Engineer: The target is a PII-like nitrogen regulatory protein from Gammaproteobacteria, and the binder is a 90-residue minibinder.

Target sequence: MKEIKAYIRAHRTDAVIDALTALPDLPAIAVVPLKEIAHGVDGGRLRTVDMVKLEIDVADAQVEPVVDALLAAARTGAGHPGDGKIQISDVAASVDIASGRRV

Starting binder: QSMTTEERLALAEELLARHEAALKDPEDDEAEDRAKGNIQFLKRYIRLLKTGKGYVVEPEVRLASAERHAEEAEESAARRRAARGGRRRQ

Predicted starting complex, target first:
Amino acid sequence: MKEIKAYIRAHRTDAVIDALTALPDLPAIAVVPLKEIAHGVDGGRLRTVDMVKLEIDVADAQVEPVVDALLAAARTGAGHPGDGKIQISDVAASVDIASGRRV
Amino acid sequence: QSMTTEERLALAEELLARHEAALKDPEDDEAEDRAKGNIQFLKRYIRLLKTGKGYVVEPEVRLASAERHAEEAEESAARRRAARGGRRRQ
Repeated sequence: MKEIKAYIRAHRTDAVIDALTALPDLPAIAVVPLKEIAHGVDGGRLRTVDMVKLEIDVADAQVEPVVDALLAAARTGAGHPGDGKIQISDVAASVDIASGRRV
Repeated sequence: QSMTTEERLALAEELLARHEAALKDPEDDEAEDRAKGNIQFLKRYIRLLKTGKGYVVEPEVRLASAERHAEEAEESAARRRAARGGRRRQ
């Protein structure tokens, strides 16, 4: 099992959710709005960028389709610096709260 | 936080018009994409508020972001107009 974290521009949220919900076997998607602070671009002034973090738990086979959908929908235009990032990590264990079952 | 549905609708319709205007003269393709994304959100939110149909992710956060983006676009357009008007005839 993998966890996918995607950091995307806030204004791309609808397009990304549409792309993800179009996939077969749709995973649950956690949505966390946030502000990203960037350093030192204008003589050291800090800037905030409106972003959204998506957290998606997927089977190993679903990683590539989900990443492809994220990339296609999250780019602004053909892609610009600051459009975000996708991080893929192993999930060592998962426990269902309702049942206590371990994965 | 405590806006009525009517107040939310009025704000969303105001912001939609502002982003549609920004789309007529965007600073660059990144600004154009941002205006289009905000328009998509605002249209969905207006439909949700009027009809109860549809789905919108985190509408209060998205409204605040759309408002800041509209202000930024309007400031940019004003600077670009001033720069064009300040260059006397050529």

Where is the site?

Analyst: It spans helical target residues A10 to D18, strand residues including R9, V31 to P33, K35, D50 and V52, and the loop from R75 to H80. All structures and outcomes here come from computation, not measurement.

Engineer: The first round is D29Q, in binder helix 2, where the aspartate hydrogen-bonds to target H80. What happens?

Analyst: Predicted affinity falls sharply, and no reliable binding pose emerges. A short, acidic side chain may suit that histidine.

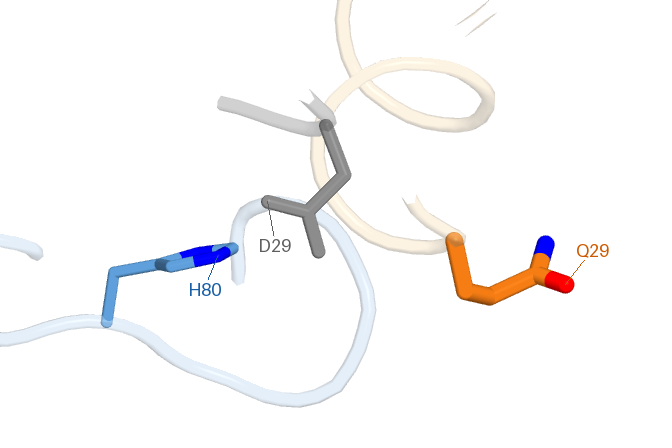
D29Q is overlaid on the parent pose near target H80, with the old side chain gray, the new one orange and target residues blue. Dashes in these pictures mark polar contacts in a single prediction; the text follows the consensus of the predictions, so the two can differ.

Engineer: What about F41R? This helix 2 phenylalanine only grazes target D14.

Analyst: It is predicted to bind far worse, with no dependable pose. So slight a contact doesn't explain that; the ring may support the binder's own fold.

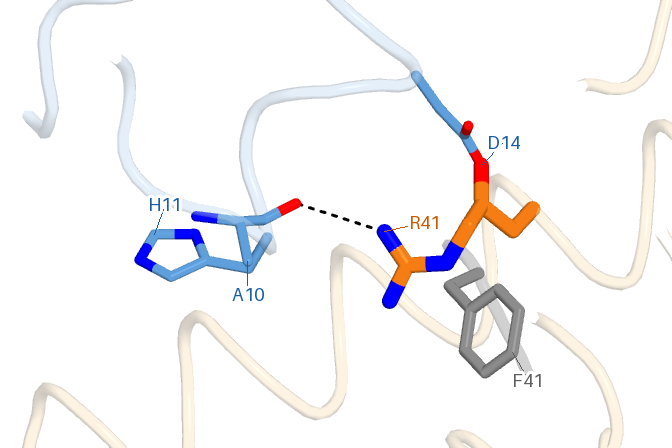
F41R is shown with target A10, H11 and D14.

Engineer: Next is D33N+R34L, in helix 2. D33 hydrogen-bonds to target H11 and the G77 backbone, forms a salt bridge with R12 and rests against T76. Binder R34 lies against target H11, near R9.

Analyst: Predicted binding is greatly reduced, and the new contacts are uncertain. Losing the aspartate's charge could be responsible, but this round cannot separate the mutations.

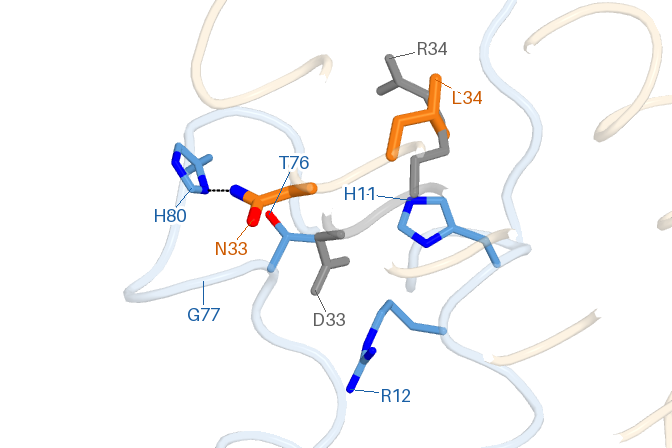
D33N+R34L is shown with target H11, R12, T76, G77 and H80.

Engineer: And V61Q+R68E, in helix 3? V61 touches target P33, while R68 pairs with target D50 near K35.

Analyst: Predicted affinity decreases steeply, leaving no trustworthy pose. Glutamate might repel target D50, though either mutation could contribute.

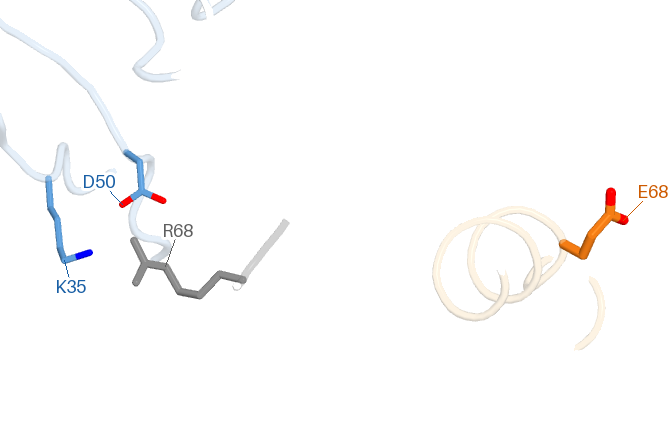
R68E is overlaid on the parent pose beside target K35 and D50.

Engineer: N38E changes a helix 2 asparagine that just brushes target H11. How does it fare?

Analyst: It is predicted to bind worse. The glutamate also just brushes H11. Binder H69 gains a hydrogen bond to target D50, while binder S65 loses its packing there. These shifts offer no clear explanation.

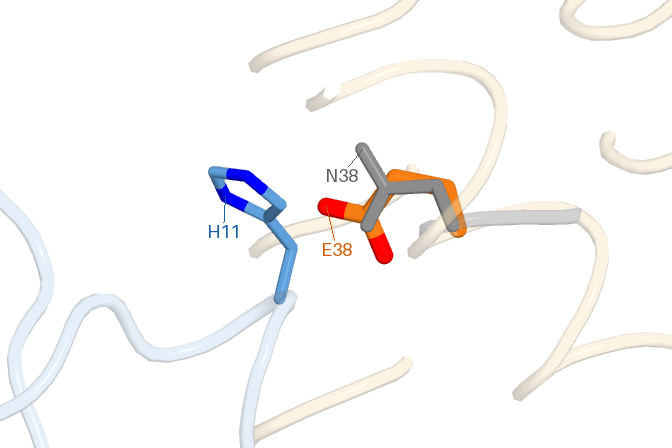
N38E is shown beside target H11.

Engineer: What about V57H+R62L? V57, in a loop, touches target T13 and V31. R62, in helix 3, hydrogen-bonds to the target's A10 backbone and forms a salt bridge with D14.

Analyst: Predicted binding is reduced, and the binder's placement is unresolved. Leucine cannot make arginine's polar bonds, a plausible cost, but the histidine may matter too.

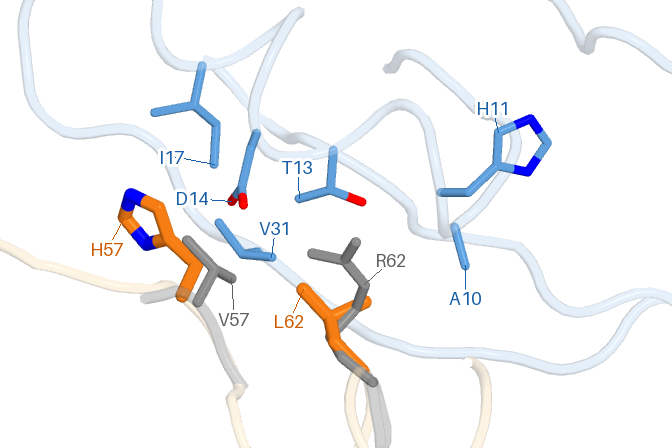
V57H+R62L is shown with target A10, T13, D14, I17 and V31.

Engineer: D29L+R68K alters the partners of target H80 and D50, respectively. What follows?

Analyst: Predicted affinity falls. K68 keeps the salt bridge to target D50, still near K35. L29 makes no lasting contact, and binder E30 loses its packing against target H80. That suggests a cost around H80, without clearing the lysine.

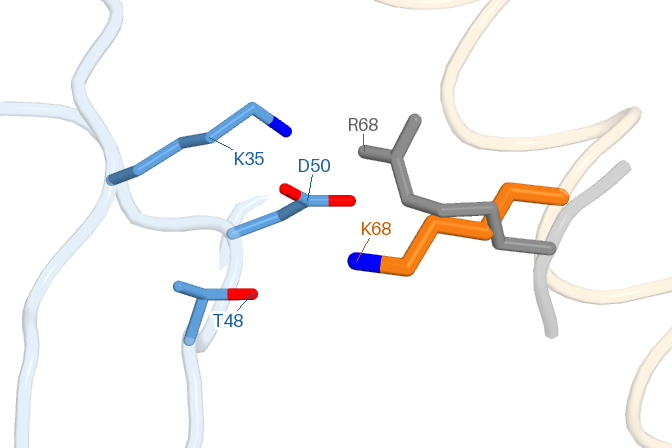
R68K is shown with target K35, T48 and D50.

Engineer: And D33L alone, replacing the aspartate that meets target H11, R12, T76 and G77?

Analyst: That is predicted to bind much worse, with no credible pose. Leucine offers neither charge nor side-chain hydrogen bonds, which this polar patch probably needs.

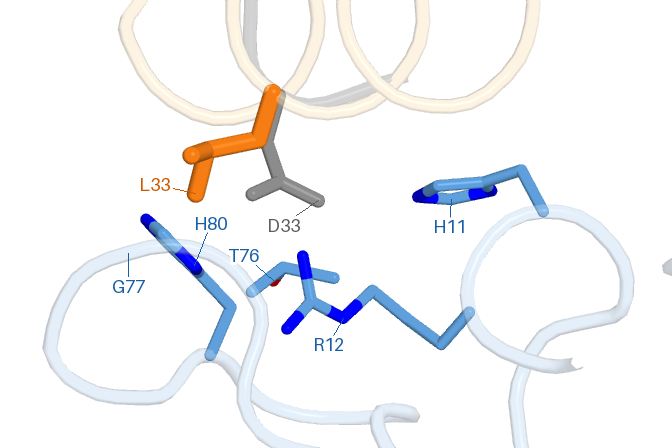
D33L is overlaid on the parent pose among target H11, R12, T76, G77 and H80.

Engineer: Still on the starting sequence, R34I replaces the arginine lying against target H11, near R9. What is the result?

Analyst: Predicted affinity rises substantially, and this becomes the parent sequence. I34 keeps the H11 contact. Binder D29 gains a hydrogen bond to the target's A78 backbone, and binder E30 and D33 gain packing against target T76 and G77, respectively. E30 also no longer sits near the like-charged target D83. Relieving repulsion from target R9 probably helps helix 2 settle against the loop.

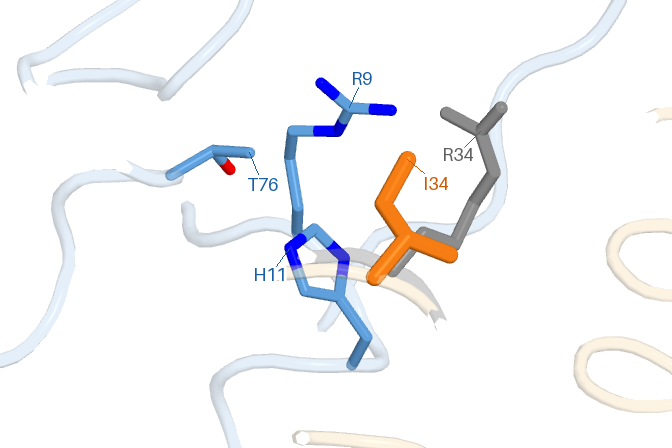
R34I is shown with target R9, H11 and T76.

Engineer: How about Y55R, at a loop position with no persistent target contact?

Analyst: Predicted binding is essentially unchanged, so the parent sequence stays. R55 finds no steady partner either. Binder R44 gains a salt bridge to target D14, while binder D29 loses its bond to target A78.

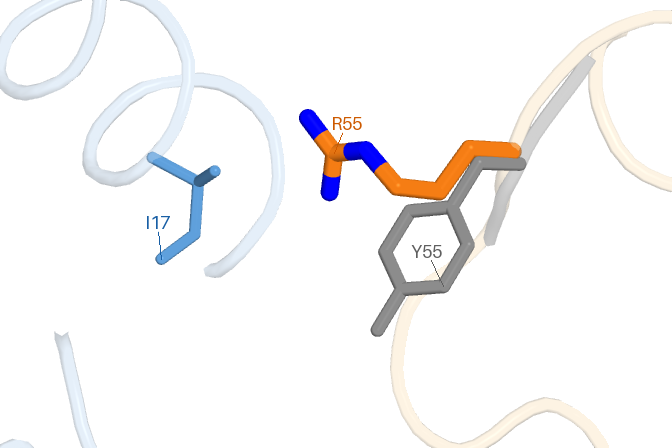
Y55R is shown with target I17.

Engineer: And T4E, another loop residue that doesn't engage the target?

Analyst: Predicted affinity stays about level, and the mutation is not kept. E4 also lacks a steady contact, which probably explains it.

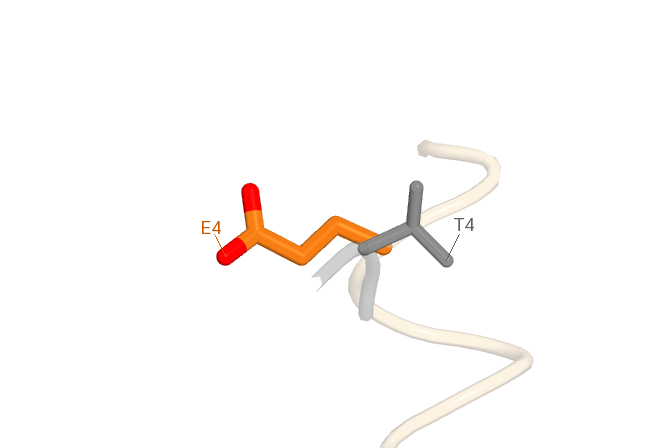
T4E is shown with no target residue close enough to draw.

Engineer: D33Y puts a ring in place of the aspartate contacting target H11, R12, T76 and G77. What happens?

Analyst: Predicted affinity decreases. Y33 still lies against target T76 and G77, but the H11 hydrogen bond and R12 salt bridge disappear. Together with the leucine result, this suggests that packing cannot replace those polar bonds.

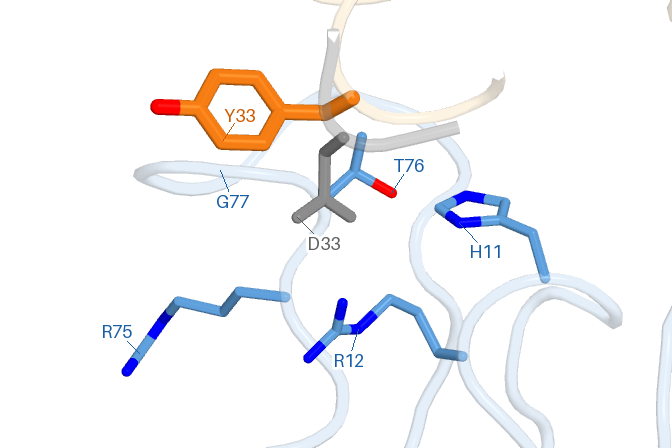
D33Y is shown with target H11, R12, R75, T76 and G77.

Engineer: What does R68E do by itself, at the salt bridge to target D50?

Analyst: It is predicted to bind far worse than the parent sequence, and no reliable pose remains. The charge reversal suffices without V61Q. Pairing with target D50 apparently matters more than any attraction a glutamate might have for target K35.

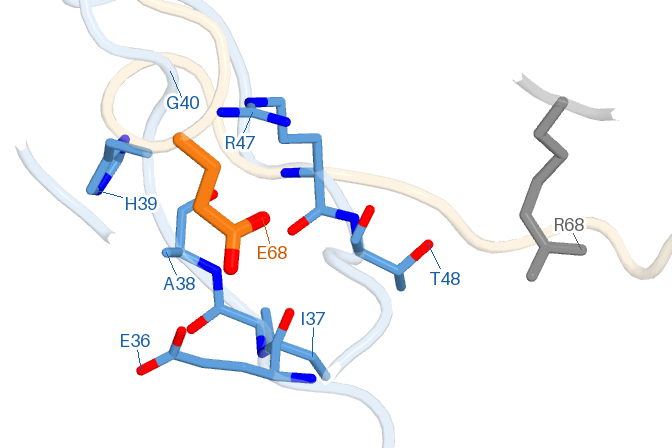
R68E is overlaid on the parent pose, with target E36 to G40, R47 and T48.

Engineer: Next is T5D+V61A. T5, in helix 1, has no stable target contact, and V61 rests on target P33.

Analyst: Predicted binding is improved, and both mutations join R34I in the parent sequence. A61 still touches target P33, D5 has no steady partner, and binder D29 loses its bond to target A78. A smaller side chain may fit the proline more comfortably, but the contacts don't explain the gain, and neither mutation is isolated.

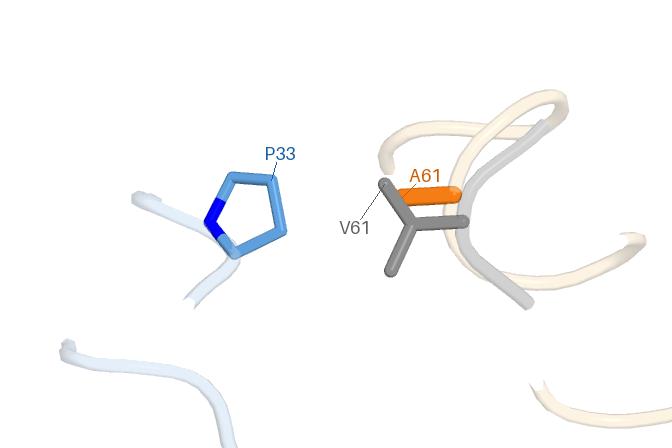
V61A is shown beside target P33.

Engineer: What about F41I+S65F? F41 scarcely reaches target D14, while S65, in helix 3, sits against target D50 and hydrogen-bonds to it.

Analyst: Predicted affinity falls a long way, with no convincing pose. Phenylalanine lacks serine's hydroxyl and could crowd D50. Losing the ring at binder position 41 could also hurt, as F41R suggests.

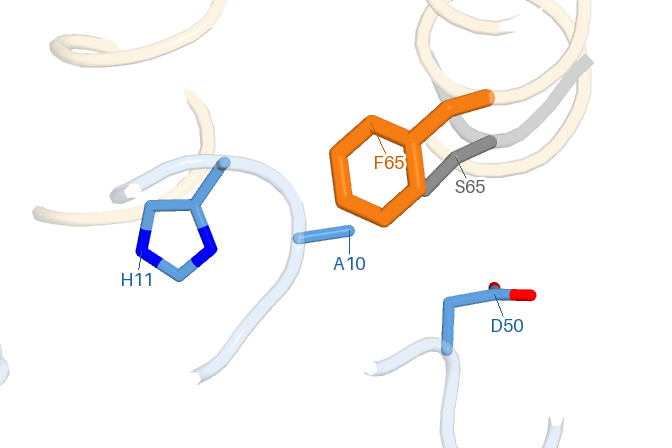
S65F is shown with target A10, H11 and D50.

Engineer: And E58L, where a loop glutamate lies against target P33?

Analyst: Predicted affinity increases, and the mutation is carried forward. L58 touches target V31 and V52 as well as P33. Binder V57 trades target V31 for I17, and binder R62 gains packing against target T13. Leucine probably suits this nonpolar patch better than a charged side chain does.

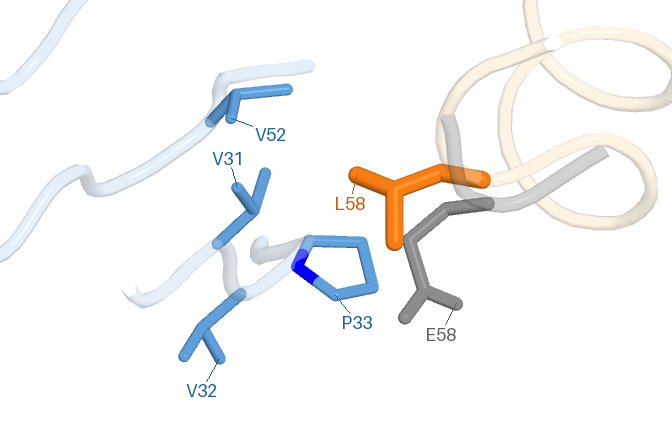
E58L is shown with target V31, V32, P33 and V52.

Engineer: Which design comes out best overall?

Analyst: The one carrying T5D+R34I+E58L+V61A. It is predicted to bind far better than the start, with a confidently modelled interface.

Final binder: QSMTDEERLALAEELLARHEAALKDPEDDEAEDIAKGNIQFLKRYIRLLKTGKGYVVLPEARLASAERHAEEAEESAARRRAARGGRRRQ

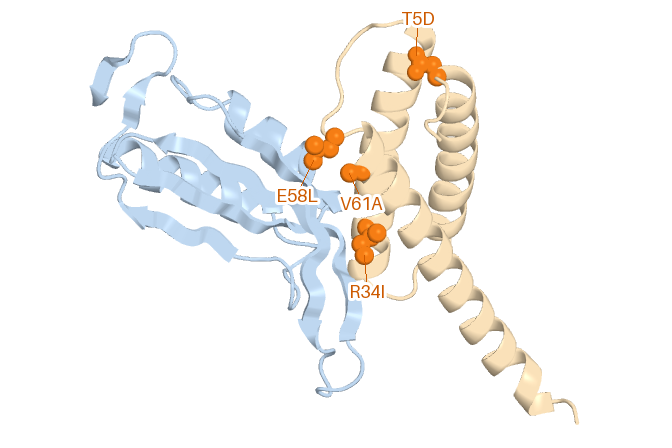
The final complex shows the target in pale blue and the binder in pale orange, with mutated side chains as orange spheres.

Engineer: So what does this target want from a binder?

Analyst: Along helix 2, the predictions favor acidic side chains: D29 facing target H80, and D33 facing target H11, R12 and the loop. Beside them, they favor isoleucine at position 34 over a positive charge near target R9. Binder E30, Q40 and R44 meet target R9, D14 and D18, respectively, although no round tests them.

In the binder's loop and helix 3, they favor leucine at 58 against target V31, P33 and V52, and a positive residue at 68 for target D50. Paired mutations give weaker support for nonpolar V57, small A61, R62 facing target A10 and D14, and small, polar S65 beside target D50.

They argue against removing the charge at binder position 29 or 33, placing glutamate at 38 or 68, and replacing F41, however little of the target it touches.